# Side-chain swaps in a nanobody against a GNAT family N-acetyltransferase

The target is a GNAT family N-acetyltransferase: MSEPMSSIKEVSLRRATVADAESIAKVRIESWLACYRGIIPDSYLDEMKLEDSVLHWRTILEALAVAGERICVFVAESEGQIIGFASGMLLPESKLGIEAELTALYLRPAWQRSGIGRRMLQKVAKVFQAQGVNNLLAWVISDNAAARNFYEDLGGALLREQDFNWDGLELKEAAYGWKDLSILMASVHALPTSLALH

The starting nanobody, numbered sequentially along its chain: ELQLVESGGGLVQAGGSLTVSCAASGSTISRHLMGWSRQAPGKERELVAEILGRGRTNYADTVKGRFTISRDNAKNTLYLQMNSLKPEDTAMYYCAANKYIRLSDLFQLYWGQGTQVTVSG

Co-folded model of the target and the binder:
Amino acid sequence: MSEPMSSIKEVSLRRATVADAESIAKVRIESWLACYRGIIPDSYLDEMKLEDSVLHWRTILEALAVAGERICVFVAESEGQIIGFASGMLLPESKLGIEAELTALYLRPAWQRSGIGRRMLQKVAKVFQAQGVNNLLAWVISDNAAARNFYEDLGGALLREQDFNWDGLELKEAAYGWKDLSILMASVHALPTSLALH
Amino acid sequence: ELQLVESGGGLVQAGGSLTVSCAASGSTISRHLMGWSRQAPGKERELVAEILGRGRTNYADTVKGRFTISRDNAKNTLYLQMNSLKPEDTAMYYCAANKYIRLSDLFQLYWGQGTQVTVSG
């Protein structure tokens, strides 16, 4: 019998700890492999090493205690497994009239279209709202249509598109912004029918 | 790459004041989130103060009202003015900067070597 992913499972969102480093690294690598085929060269994607990514995320998470609330990392967890993560930071200088940035938002593919991405984005936004920041910026690779649609569906406005050189690759990137977080923070607490995860 | 050098530490009597400085080179501090942390003997490093976008500031509860963080972008220097010092403020004070590199998910964290502040009492 197959293990259907259509089952509704409880998902909790919490701050990441150093113990989450390996799980975050796995989610990132899986999400990159699923998301960036055809956008980033296969040689780069196939050379990603889990051990390097784990060490990198361990270093980040250890540093969070001294970064204050300038940087935040949340994980999404279901049945003891990390299925996604998000990160954000306050910008050292305003960009496009915006003072905070969503720096990562990844979900395993089986959990996309379940509202969890929106919930993680709202968690990041709340951290900065508590500090008096009512705006948010997210950059995406321009060819990542799924991410662009996600931000647009949540009321993000396209503010800019520009050339972006990343590690020798010439890419285009798009900036999406919420200049007032009210639309992003609007409640979707209308009673979820039993199949809100369509 | 960004390099940070703290100075201005020293011995001061309880109730006294001291300003520590962090001179930056290799990049501009306006492109980084800047802050001060401290580490007392036998304790973990803790955040003291941070300067945020549009000049907003945040302070640890233990120093709020006594310490003031500021920066001078023209001199590429971060400051911490410490007033009403207590013996428990004795620590090595470190300047910190964070830079994010998009797509690589690199939160680069830069530290200086620190400057010692000792409050006798």
């Amino acid at each position: 019998m197959s293990e259907p992913m259509s089952s509704i499972k409880e998902v909790s969102l919490r701050r990441a700890t150093v113990a989450d480093a390996e799980s975050i690294a796995k989610v990132r690598i899986e999400s990159w492999l699923a998301c960036y085929r055809g956008i980033i060269p296969d040689s780069y994607l196939d050379e990603m090493k889990l051990e390097d990514s784990v060490l990198h995320w361990r270093t980040i998470l250890e540093a969070l205690a001294v970064a204050g609330e300038r940087i935040c990392v949340f994980v999404a967890e279901s049945e003891g497994q990390i299925i996604g993560f998000a990160s954000g930071m306050l910008l050292p200088e305003s960009k496009l009239g915006i003072e905070a940035e969503l720096t990562a938002l990844y979900l395993r593919p089986a959990w996309q279209r379940s509202g969890i991405g929106r919930r993680m984005l709202q968690k990041v936004a709340k951290v900065f709202q508590a500090q008096g920041v009512n705006n948010l910026l997210a950059w995406v690779i321009s060819d990542n249509a799924a991410a662009r649609n996600f931000y647009e569906d949540l009321g993000g406005a396209l503010l800019r598109e520009q050339d972006f050189n990343w590690d020798g690759l010439e890419l285009k990137e798009a900036a999406y912004g919420w200049k007032d977080l009210s639309i992003l923070m609007a409640s979707v607490h209308a009673l979820p029918t039993s199949l809100a995860l369509h | 790459e960004l390099q940070l050098v703290e100075s201005g530490g020293g011995l001061v009597q309880a109730g006294g004041s001291l300003t520590v400085s962090c001179a930056a080179s290799g990049s501009t501090i306006s492109r980084h989130l800047m802050g001060w942390s401290r580490q007392a003997p036998g304790k973990e490093r803790e955040l003291v103060a941070e300067i945020l976008g549009r000049g907003r500031t945040n302070y640890a509860d233990t120093v709020k009202g006594r310490f003031t963080i500021s920066r001078d972008n023209a001199k590429n220097t971060l400051y911490l003015q410490m007033n009403s010092l207590k013996p428990e403020d004795t620590a090595m004070y470190y300047c910190a900067a964070n830079k994010y590199i998009r797509l690589s998910d690199l939160f680069q964290l830069y530290w200086g070597q620190g400057t010692q502040v000792t409050v006798s009492g």

All structures and binding effects described here are predicted by computation, not measured.

1. What happens when F107G removes an aromatic ring from the binder's CDR3 loop? The swap is predicted to be harmful. Neither version has a reliably modelled position on the target, so contacts cannot explain why, although glycine generally offers less surface to bury and makes a loop more flexible. The starting nanobody remains the parent sequence.

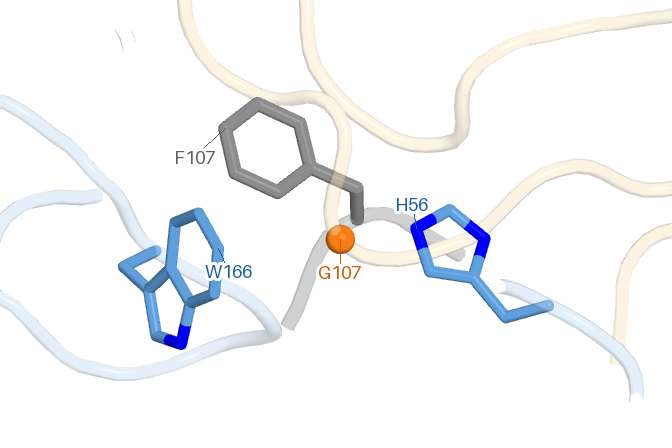
F107G near target H56 and W166, with the old binder laid onto the new pose; the old side chain is gray, the new one orange and target residues blue. Each close-up shows one of several predicted models, with close polar atoms joined by dashes; the description keeps to bonds found in a majority of the models.

2. Does L106R, which trades a hydrophobic CDR3 side chain for a positive one, make a difference? It is predicted to be harmless, leaving binding about the same. The binder's placement is uncertain with either residue, and the swap is not kept.

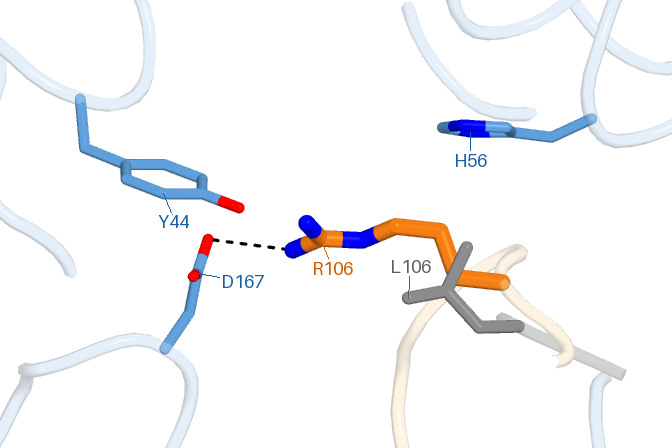
L106R with target Y44, H56 and D167.

3. How does a mutant with L33K in CDR1 and F107Y in CDR3 fare? The pair is predicted to diminish binding. One swap adds a charge and the other a hydroxyl, but without a dependable model of the complex, neither can be singled out. Both are dropped.

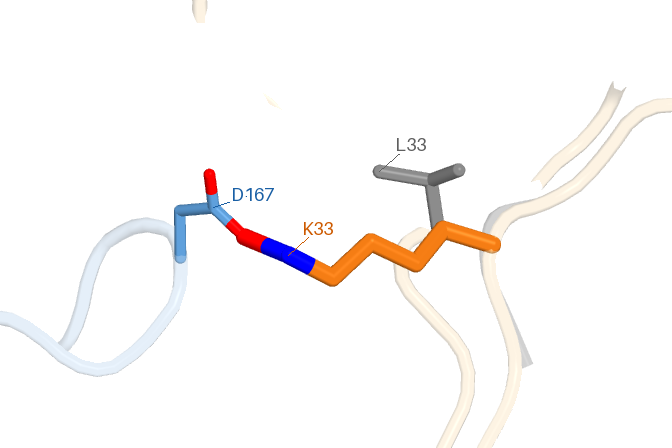
L33K near target D167, with the old binder overlaid on the new pose.

4. What does R102L do in CDR3? This swap is predicted to be harmful. Leucine lacks arginine's charge and side-chain hydrogen bond donors, which may matter here, though the docking is too uncertain to name a partner for them. The parent sequence keeps R102.

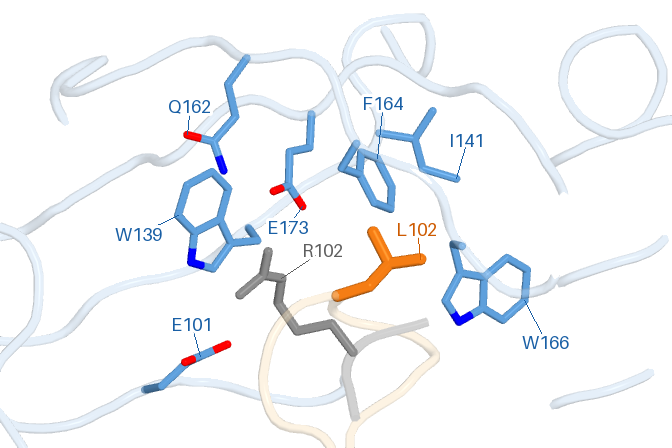
R102L among target E101, W139, F164, W166 and E173.

5. What if polar, neutral residues replace two charged ones, through E50T in CDR2 and R102Q in CDR3? The combination is predicted to diminish binding and is set aside. Losing the arginine could again be the cost, but E50T complicates that reading, and there are no trustworthy contacts to consult.

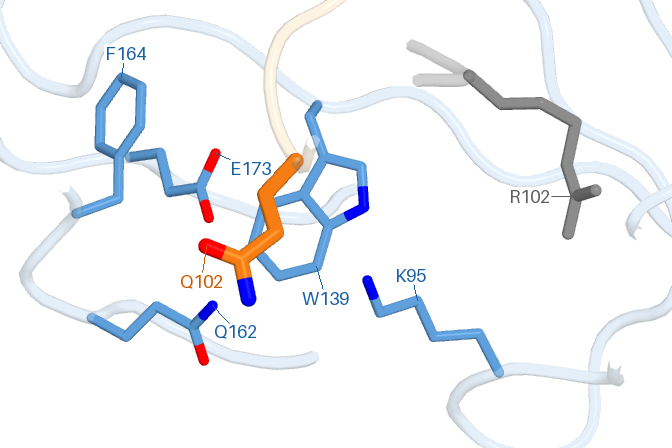
R102Q near target K95, W139, F164 and E173, with the old binder overlaid on the new pose.

6. How does R102L behave alongside G53D in CDR2? Together they are predicted to be harmful, so the parent sequence stands. Aspartate adds a negative charge and restricts the backbone more than glycine does. The complex remains poorly defined, and since R102L is unfavorable alone, G53D need not be at fault.

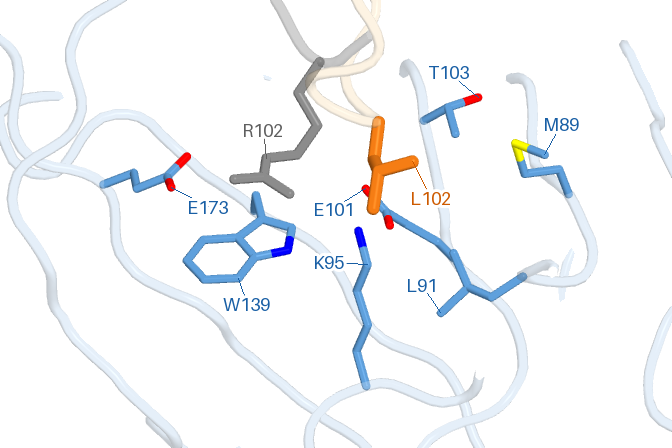
R102L with target M89, L91, K95, E101, W139 and E173.

7. What follows when D105I turns an acidic CDR3 residue into a branched hydrophobic one? The swap is predicted to diminish binding and is discarded. The position may prefer a charged or polar group, but neither model settles the binder's placement well enough to show why.

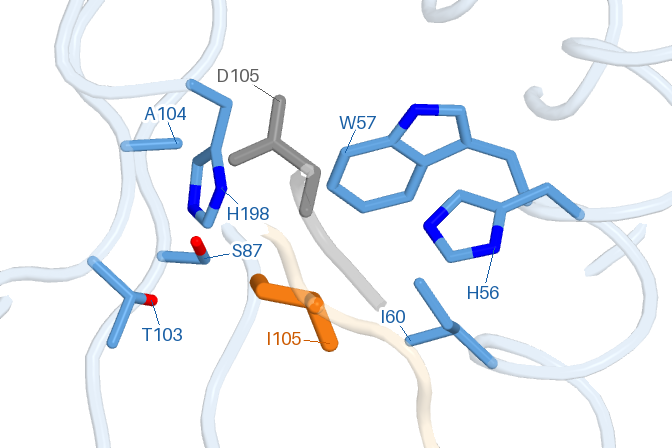
D105I with target H56, W57, I60 and T103.

8. What is the effect of L103Q, which puts an amide side chain in CDR3? It is predicted to boost binding greatly. The binder now takes up a credible position, with its Q103 resting against target F164 and its backbone hydrogen bonded to the backbone of target D167. Because that bond does not use the side chain, glutamine may act by favoring a loop arrangement that fits this stretch of the target. This mutant becomes the parent sequence.

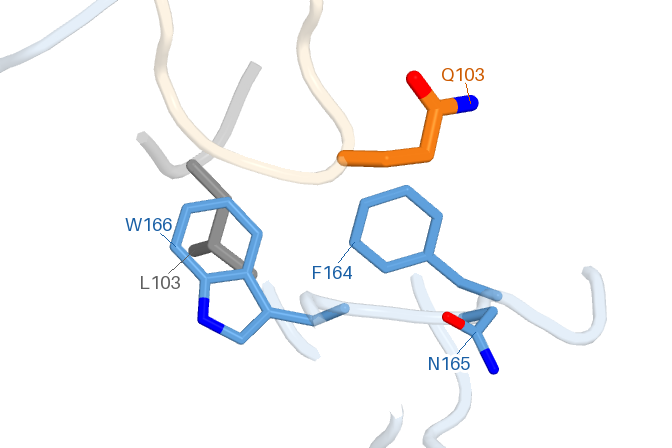
L103Q near target F164, N165 and W166, with the old binder overlaid on the new pose.

9. On this background, what comes of S30T in CDR1 together with L106R? The pair is predicted to be helpful, and both swaps are carried forward. Binder T30 only grazes target P92 and E93, just like serine, while binder R106 lies against target H56, just like leucine. Elsewhere, the backbone of binder L33 gains a hydrogen bond to target R70. The local contacts do little to explain the gain, and because L106R alone appears only on an earlier background, neither swap can claim it.

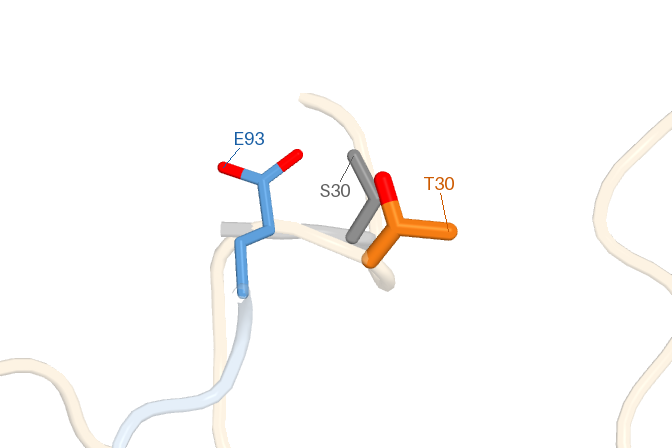
S30T beside target E93.

10. What happens when L33V shrinks a CDR1 residue and Y100W enlarges one in CDR3? This mutant is predicted to be very harmful. Binder L33 touches target R70, M89, L90 and P92, whereas valine reaches only R70 and P92. Tryptophan keeps tyrosine's contacts with target M89 and T103 and adds W57, I60 and S87. Other contacts appear too, but binder L52 leaves target Q131, and binder R102 and Q103 both leave target F164. The altered sizes may shift the binder away from more useful packing. Neither swap is kept.

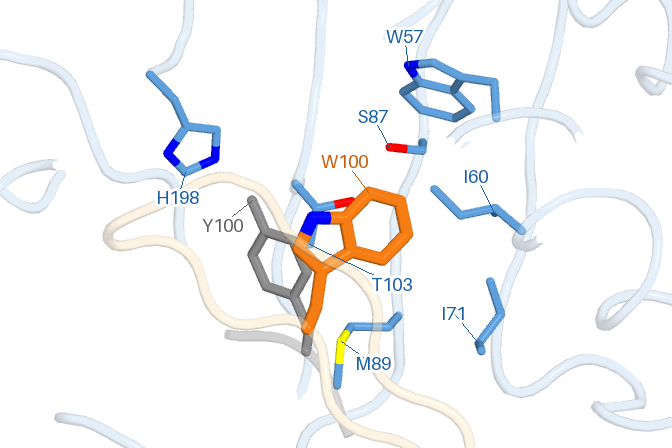
Y100W among target W57, I60, I71, S87, M89 and T103.

11. How do M34Y in CDR1 and F107Q in CDR3 work out? They are predicted to diminish binding sharply, and both are dropped. Binder F107 sits against target I60, I71, M89 and T103, a largely hydrophobic patch, while glutamine retains only I71 and M89. Where binder M34 just brushes target R70, tyrosine presses against A67 and R70 and hydrogen bonds to the backbone of V66. Its neighbor, binder L33, loses its hold on target R70 and M89. A polar amide on the greasy patch, crowding in CDR1, or both could be responsible.

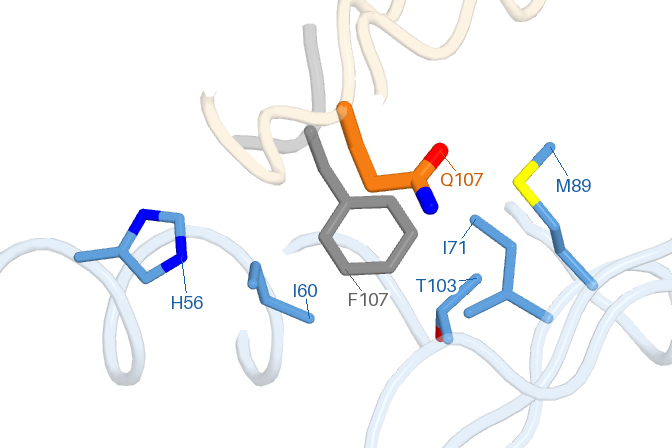
F107Q with target H56, I60, I71, M89 and T103.

12. What if R102M and S104I make CDR3 more hydrophobic? The change is predicted to be severely harmful and is not adopted. In the parent sequence, binder R102 forms a salt bridge with target E173 and lies against E101, W139, F164 and H198, while binder S104 scarcely meets target W166. The mutant can no longer be placed reliably. Methionine cannot make the salt bridge, a plausible cause that fits the other replacements of R102, although S104I may contribute.

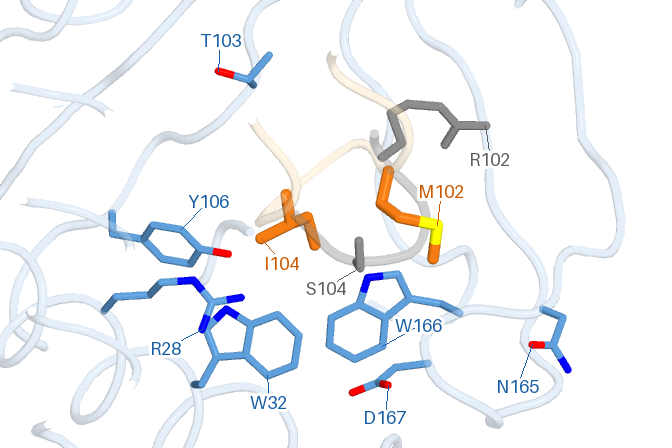
R102M and S104I with target R28, W32, Y106, N165, W166 and D167.

13. What does Q103L, a return to the original CDR3 leucine, do now? It is predicted to diminish binding greatly. Leucine still touches target F164, adds W32, I141 and W166, and makes a backbone hydrogen bond to R28, but the backbone bond to target D167 disappears. Binder R102 also parts from target F164, binder L52 parts from target Q131, and binder L33 loses its hydrogen bond to target R70. Leucine seems to draw the loop into a different, less favorable fit despite its extra hydrophobic contacts. Q103 stays.

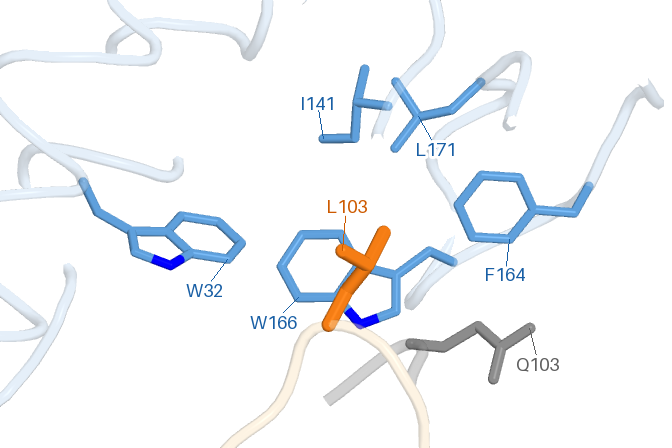
Q103L near target W32, I141, F164, W166 and L171, with the old binder overlaid on the new pose.

14. How do the conservative swaps T30N in CDR1 and L52V in CDR2 turn out? The pair is predicted to be harmful. Binder N30 turns a glancing contact with target E93 into a hydrogen bond, and binder V52 keeps target L90 while exchanging Q131 for R70. Binder N58 gains a hydrogen bond to target Q131, and binder R102 loses target H198. These contacts offer no clear explanation, though surface hydrogen bonds often add little because water competes for them. The parent sequence is unchanged.

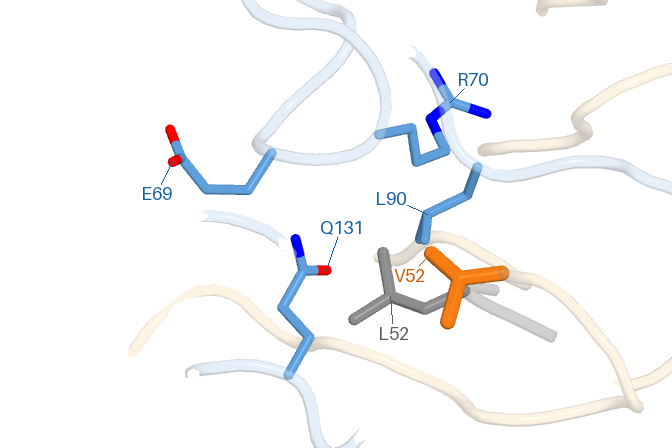
L52V with target E69, R70, L90 and Q131.

15. What results when E50A removes an acid from CDR2 and D105E lengthens one in CDR3? This mutant is predicted to boost binding and becomes the parent sequence. Binder E105 keeps aspartate's salt bridge with target R28, backbone hydrogen bond to H56 and contact with W166, and now also packs against and hydrogen bonds to target Y106. Binder A50 still touches target R70 but gives up glutamate's salt bridge to it, along with contact with G68 and a hydrogen bond to the E69 backbone. Binder L47 now meets target V66, binder L52 moves from target Q131 to R70, and binder L33 loses its hydrogen bond to R70. The gain could come from the longer reach of E105 or from repacking around target R70.

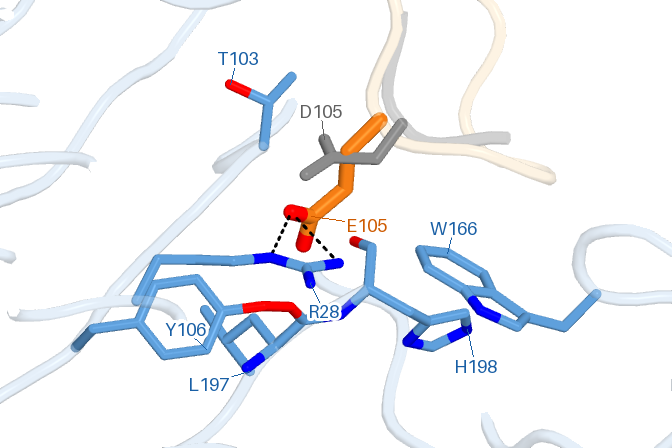
D105E with target R28, T103, Y106 and W166.

16. What does G35W do at the end of CDR1? It is predicted to be strongly harmful. Glycine lies at the edge of contact with target R70, and tryptophan, for all its size, only skims target V66. Binder Q103 gains target N165, but binder L33 loses target L90, binder R102 loses target F164, and the backbone of binder M34 loses a hydrogen bond to target R70. The bulky ring probably displaces the binder, and G35 is retained.

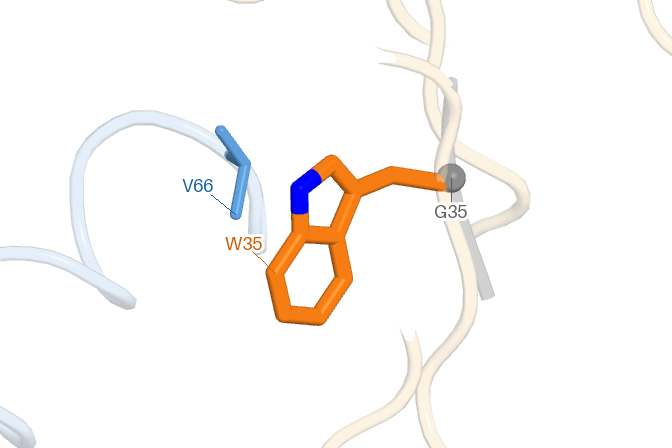
G35W near target V66, with the old binder overlaid on the new pose.

The best design is mutant 15, which carries S30T, E50A, L103Q, D105E and L106R. It is predicted to bind far better than the starting nanobody, with moderate confidence in the modelled interface.

Its sequence: ELQLVESGGGLVQAGGSLTVSCAASGSTITRHLMGWSRQAPGKERELVAAILGRGRTNYADTVKGRFTISRDNAKNTLYLQMNSLKPEDTAMYYCAANKYIRQSERFQLYWGQGTQVTVSG

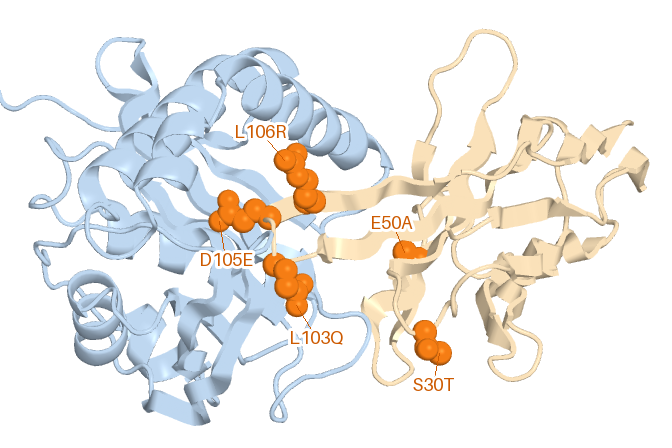
The whole final complex, with the target pale blue, the binder pale orange and side chains that differ from the start as orange spheres.

The predictions favor an interface carried mainly by CDR3. The clearest preference is for glutamine over leucine at binder position 103, beside target F164 and D167. Binder position 102 appears to need a long, positive side chain that pairs with target E173 and lies against W139 and F164. An acid suits binder position 105, opposite target R28, and glutamate also reaches target Y106. Binder F107 and Y100 supply aromatic rings for the patch formed by target I60, I71, M89 and T103, while binder R106 meets target H56 at a position that seems more tolerant.

Outside CDR3, the favored design sets binder L33, A50 and L52 around target R70, with the leucines also against L90, and pairs binder R54 and R56 with target E99. Binder framework residues L47 and W111 cover target V66. These roles rest on modelled contacts or paired swaps, so they are less certain.

The predictions argue against removing the binder's charges at 102 and 105, stripping the ring from 107 or putting a bulky residue at 35. Larger rings at 34 and 100 and shorter side chains at 33 and 52 are also suspect, though each comes with another swap. Extra contacts alone are a poor guide: several mutants gain them while R102 comes away from target F164, and each of those is predicted to bind far less well.